Student: The target is a MarR family transcriptional regulator from Halobacteria, possibly just one domain of it. What kind of protein is that? Here is its sequence: MRKSGKWMVLLDERILELFVESDEDYMSVSEIAEHPRIPYSSQYVGQRSRKLANHGLLYAVGNGMYTLTDEGEAYLKGEYNAAENGNAEVSTSEDAGETQDEA
And this is the starting antibody Fv, heavy chain (HC) and light chain (LC): VH: EVQLVESGGGLVQPGGSLRLSCAASGFEIFLARIHWVRQAPGKGLEWVASIRAILGSTYYADSVKGRFTISADTSKNTAYLQMNSLRAEDTAVYYCARFLRTGSPLKAYWGQGTLVTVSS VL: DIQMTQSPSSLSASVGDRVTITCRASQSIDNYLAWYQQKPGKAPKLLIYSASSLASGVPSRFSGSRSGTDFTLTISSLQPEDFATYYCQQYSDFSWTFGQGTKVEIK

Tutor: MarR proteins are regulators that bind DNA. The site discussed here combines helix residues V20, E21, D70, E73 and K77, strand residues Y59, V61, T67 and L68, and loop residues S22, D23, D25, Y26, T69 and E79. Each chain is numbered straight through. Structures and binding effects alike are computed, not measured, and may be mistaken.

Student: Where does the starting Fv touch that site?

Tutor: The model finds no placement it can trust, so its contacts can't be read. We call the best design so far the template, and each round tries its swaps on that.

Student: Take HC L55Y in CDR-H2, with HC L100F and HC K107Q in CDR-H3. Would they tighten or loosen the grip on the target?

Tutor: Loosen it, by prediction, so the template stays. Neither version has a reliable pose, so contacts can't say why. K107Q does remove a positive charge, which may matter.

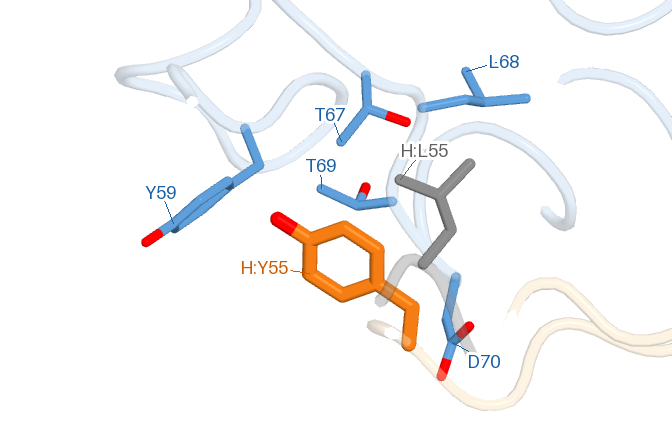
HC L55Y close up, old side chain gray and new one orange, with target residues Y59, T67, L68, T69 and D70 in blue. These views use one predicted model apiece and draw its polar contacts as dashes; some don't hold up in repeat predictions, and the text doesn't count them.

Student: Next, HC R33N in CDR-H1, HC I54F in CDR-H2 and LC Y32K in CDR-L1. Is this set likely to be harmful to binding?

Tutor: Yes, it is predicted to be harmful, and the template is kept. Asparagine gives up arginine's charge, phenylalanine is bulkier than isoleucine, and lysine replaces a ring with a charge. With no dependable contacts before or after, any of these could be responsible.

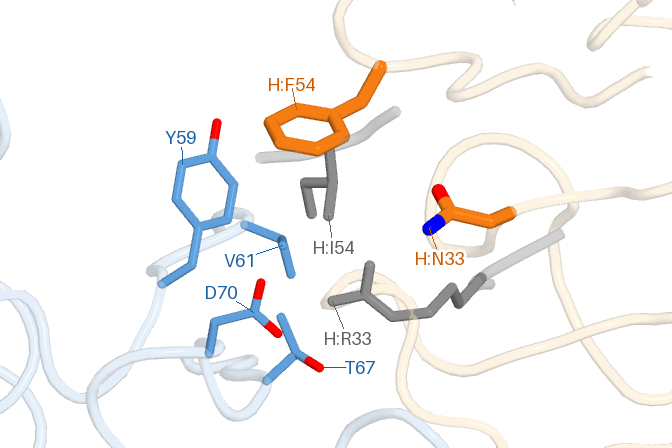
HC I54F and HC R33N, with target residues Y59, V61, T67 and D70.

Student: What about HC L55P in CDR-H2, plus HC T102V and HC G103S in CDR-H3? Do they leave the affinity intact?

Tutor: No, predicted affinity drops, and none of the three is carried forward. Valine is close to threonine in size but lacks its hydroxyl, so a lost polar contact is one possibility. The model offers no firm pose to test that.

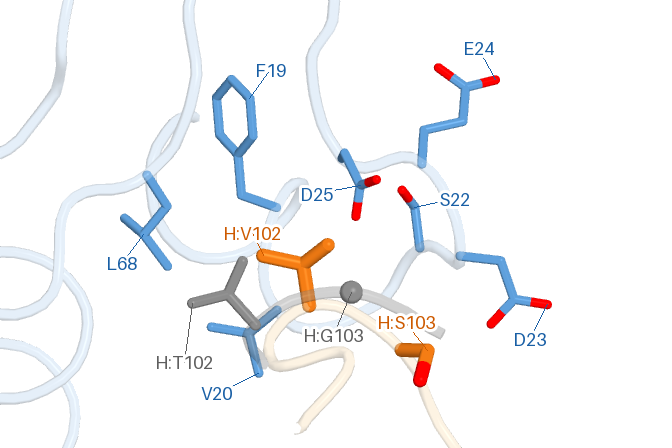
HC T102V and HC G103S, with target residues F19, V20, S22, D23, E24, D25 and L68.

Student: Now HC S57N and HC Y59Q in CDR-H2, with HC R98P in CDR-H3. Is this variant worth synthesizing if my goal is a tighter predicted grip?

Tutor: No, it is predicted to bind less well, so the template is unchanged. Y59Q loses an aromatic ring and R98P a positive charge. Either loss might hurt, but the contacts remain unresolved.

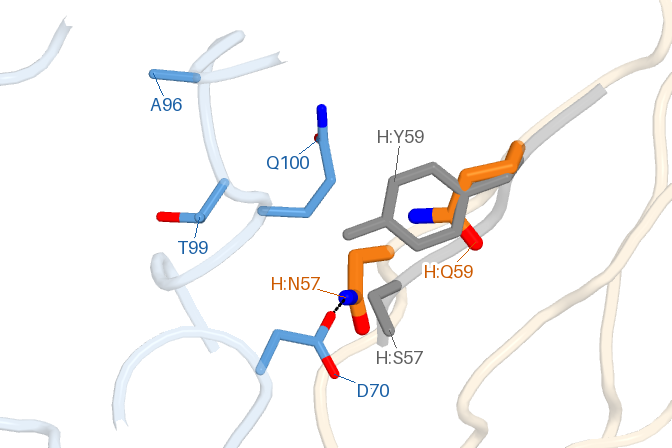
HC Y59Q and HC S57N, with target residues D70, A96, T99 and Q100.

Student: Then HC L55K in CDR-H2, with HC R98H and HC S104G in CDR-H3. Does that leave binding unchanged?

Tutor: No, it is predicted to go down, and the swaps are dropped. L55K puts a charge where a greasy side chain was, while histidine is usually less charged than arginine. No trustworthy interface shows which change counts.

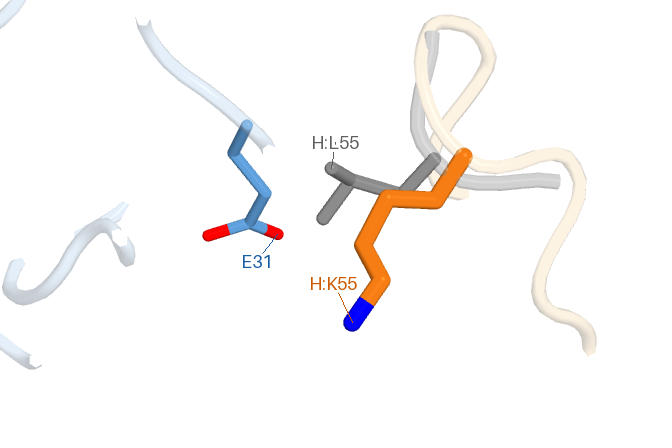
HC L55K, with the old binder laid onto the new pose and target residue E31.

Student: What do HC R33S in CDR-H1, HC Y59N in CDR-H2 and HC S104P in CDR-H3 do to binding?

Tutor: They weaken it, the model says, so we keep the template. R33 again loses its charge and Y59 its ring, this time together. That fits the earlier losses without isolating either position, and the pose is still uncertain.

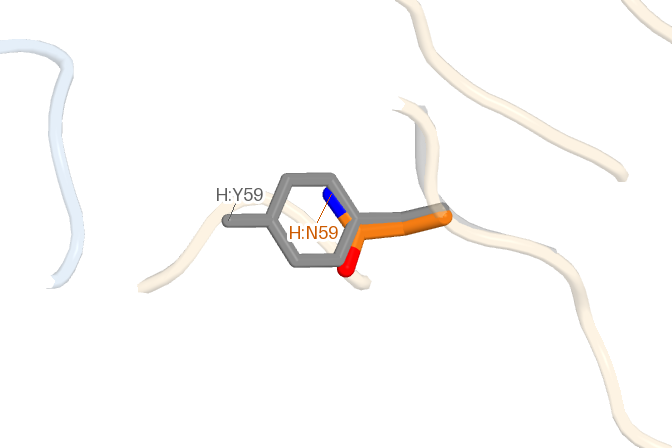
HC Y59N, with the old binder laid onto the new pose and no target residue close enough to draw.

Student: Would HC L31W in CDR-H1, HC L55H in CDR-H2 and HC T102V in CDR-H3 tighten or loosen the grip?

Tutor: Loosen it, according to the prediction, and the template stands. Tryptophan brings a large ring and histidine a polar one, while T102V again removes a hydroxyl. No contacts are clear enough to choose among them.

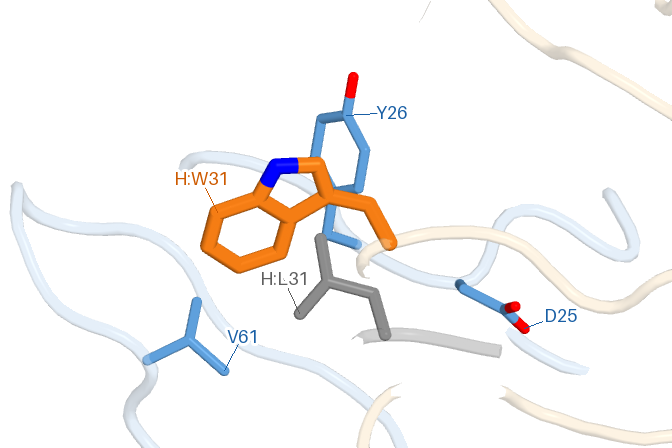
HC L31W, with target residues D25, Y26 and V61.

Student: Is the set of HC L55P in CDR-H2, HC G103P in CDR-H3 and LC Y32T in CDR-L1 likely to be harmful?

Tutor: Yes, likely harmful by prediction, so it goes no further. Proline restricts the backbone, and here it enters two loops at once, which may be the trouble. Y32T also loses a ring, and no settled pose separates the effects.

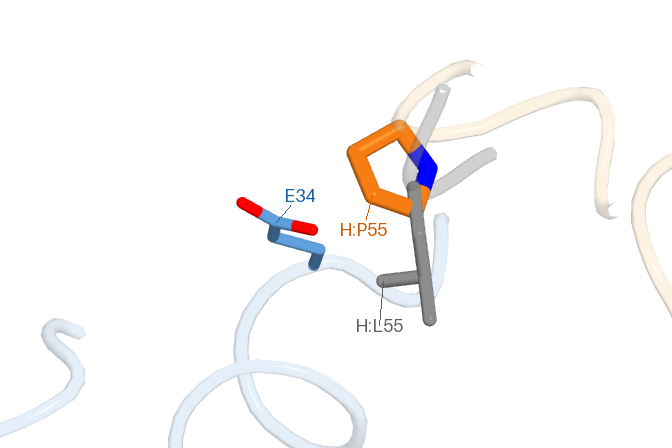
HC L55P, with the old binder laid onto the new pose and target residue E34.

Student: And HC R33T in CDR-H1, HC L55M in CDR-H2 and HC T102N in CDR-H3? Is affinity intact?

Tutor: No, the predicted affinity falls, and the template remains. L55M is a mild, still greasy change, so the lost charge at R33 looks a likelier culprit. That is only a guess without reliable contacts.

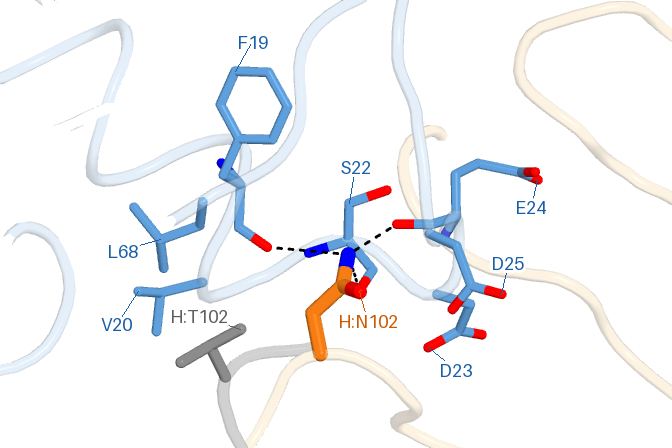
HC T102N, with target residues F19, V20, S22, D23, E24, D25 and L68.

Student: Suppose I combine HC L31F in CDR-H1 with HC I54V and HC L55I in CDR-H2. Is that worth synthesizing for a stronger predicted hold?

Tutor: Yes, likely worth it: predicted binding improves plainly, and all three swaps join the template. A credible pose also appears. F31 lies against the target's D25, Y26 and V61, V54 against Y59 and T67, and I55 against Y59 and T69. Compact greasy side chains plus one ring seem to suit this surface, though the three came together and the old contacts are unknown.

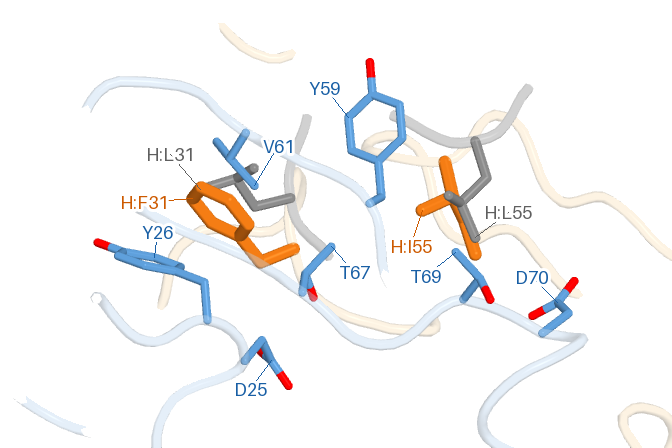
HC L55I and HC L31F, with target residues D25, Y26, Y59, V61, T67, T69 and D70.

Student: From that template, try HC F99S in CDR-H3 with LC S92Y and LC F94Y in CDR-L3. Does binding stay unchanged?

Tutor: No, it is predicted to go down, so the template keeps its residues. Before the swaps, F99 has no steady target contact, S92 hydrogen-bonds to the target's K77 through its own backbone and also to E79, and F94 rests on D70 and E73. Afterwards the pose is no longer reliable. The contacts don't show which swap is to blame.

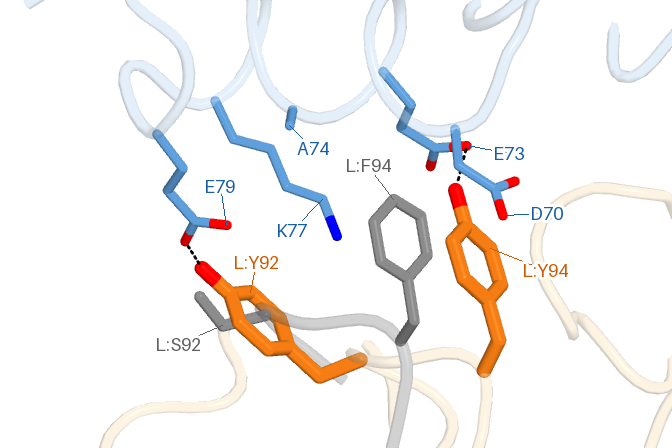
LC F94Y and LC S92Y, with target residues D70, E73, A74, K77 and E79.

Student: What do HC F31L in CDR-H1, HC G103A in CDR-H3 and LC Y32V in CDR-L1 do to binding?

Tutor: They weaken it greatly, by prediction, and the template stays. In the template, F31 sits against the target's D25, Y26 and V61, LC Y32 against K77, and G103 only grazes D23. The variant has no dependable pose. Two aromatic rings disappear at once, which may explain much of the loss, but neither is tested alone.

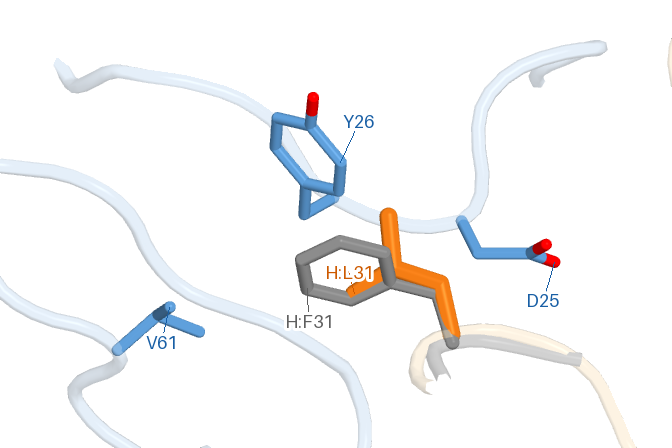
HC F31L, with the variant laid onto the earlier design's pose and target residues D25, Y26 and V61.

Student: Now HC F31Y and HC R33K in CDR-H1, with LC Y91H in CDR-L3. Tighten or loosen?

Tutor: Loosen it, and by a large predicted margin; none is adopted. F31 had its packing on D25, Y26 and V61, R33 a salt bridge with D70, and Y91 a backbone hydrogen bond to K77. No trusted pose survives. Tyrosine keeps the ring and lysine the charge, so the size of the drop isn't explained by losing either feature.

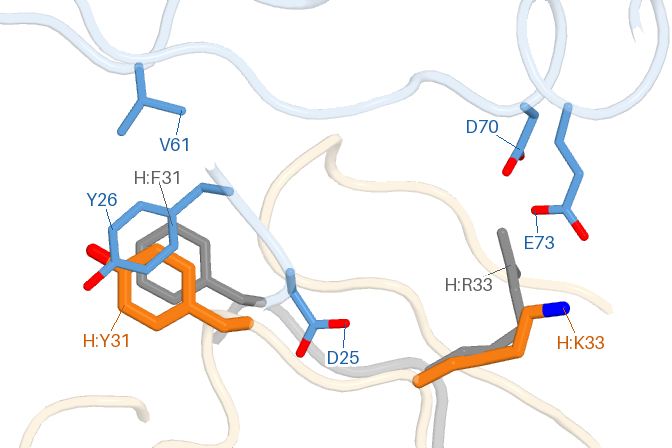
HC F31Y and HC R33K, with the variant laid onto the earlier design's pose and target residues D25, Y26, V61, D70 and E73.

Student: Is it harmful to make HC L100K and HC P105R in CDR-H3, along with LC S92Y in CDR-L3?

Tutor: No, likely beneficial: the predicted gain is large, and all three enter the template. L100 barely met the target's D23, whereas K100 packs there and hydrogen-bonds to its backbone. P105 had no steady contact, but R105 hydrogen-bonds to E21's backbone and forms a salt bridge with D23. Y92 keeps the links to K77 and E79 and adds packing on K77. The pose shifts too: HC T102 now packs on E21 and S22 and hydrogen-bonds to D23, while HC R52 loses a bond to D25's backbone. Positive charge beside acidic residues is a sensible reason, though credit is shared.

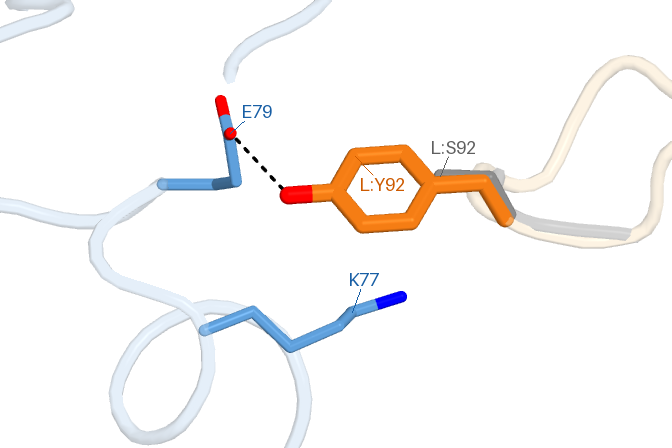
LC S92Y, with the old binder laid onto the new pose and target residues K77 and E79.

Student: On this template, do HC V54I in CDR-H2 and HC T102P and HC G103K in CDR-H3 leave affinity intact?

Tutor: No, the predicted affinity drops sharply, and the template is retained. I54 still packs on the target's Y59 and T67 and adds V61. P102 touches only D23, losing T102's hydrogen bond there and its packing on E21 and S22. G103's backbone pairing with V20 gives way to a faint K103 contact with D23. As the pose shifts, HC R52 regains D25's backbone, but HC Y59 loses its packing on D70 and HC K100 its contacts with D23. The lost CDR-H3 contacts probably outweigh the extra packing at 54.

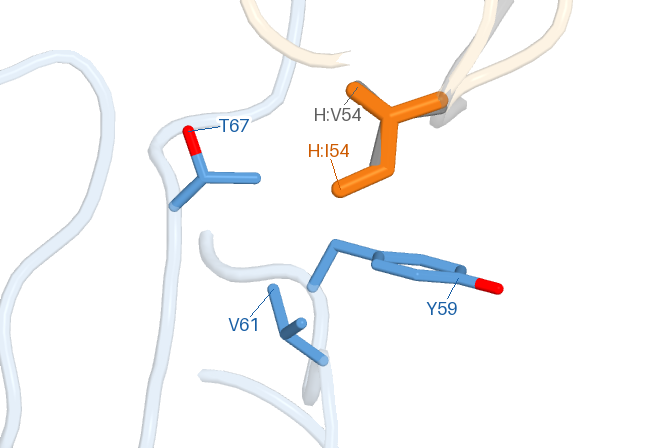
HC V54I, with target residues Y59, V61 and T67.

Student: So which design comes out on top?

Tutor: The one carrying HC L31F, I54V, L55I, L100K and P105R, plus LC S92Y. It is predicted to be far better than the start, with moderate confidence in its interface: VH: EVQLVESGGGLVQPGGSLRLSCAASGFEIFFARIHWVRQAPGKGLEWVASIRAVIGSTYYADSVKGRFTISADTSKNTAYLQMNSLRAEDTAVYYCARFKRTGSRLKAYWGQGTLVTVSS VL: DIQMTQSPSSLSASVGDRVTITCRASQSIDNYLAWYQQKPGKAPKLLIYSASSLASGVPSRFSGSRSGTDFTLTISSLQPEDFATYYCQQYYDFSWTFGQGTKVEIK

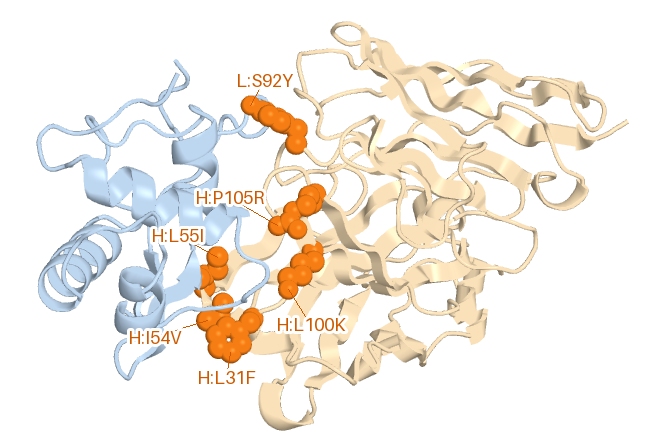
The whole final complex, target pale blue and binder pale orange, with side chains that differ from the start as orange spheres.

Student: What does this target want from a binder, then?

Tutor: The predictions favor positive charge placed against its acids. In HC, R33 pairs with the target's D70, R98 with D25, R101 with E73 and R105 with D23, while K100 also holds D23. Placement matters: lysine at HC 55, HC 103 or LC 32 came only in losing sets, and R101 already sits near the like-charged K77.

Student: And the uncharged positions?

Tutor: Phenylalanine is favored at HC 31, over the leucine, tyrosine and tryptophan tried. Valine at HC 54 and isoleucine at HC 55 suit the patch around the target's Y59, T67 and T69. HC S57 and Y59 both hydrogen-bond to D70, so keep them polar, with Y59's ring intact. Keep HC T102 for its hydroxyl and G103 for its backbone bond to V20. In LC, aromatics at 32, 92 and 94 serve the K77, E79 and D70 side.

Student: What should I avoid?

Tutor: The predictions argue against stripping charge from HC R33 or R98, putting proline at HC 55, 102 or 103, and replacing LC Y32. Hold all this loosely: every round changed three residues at once, so no single swap is proven responsible.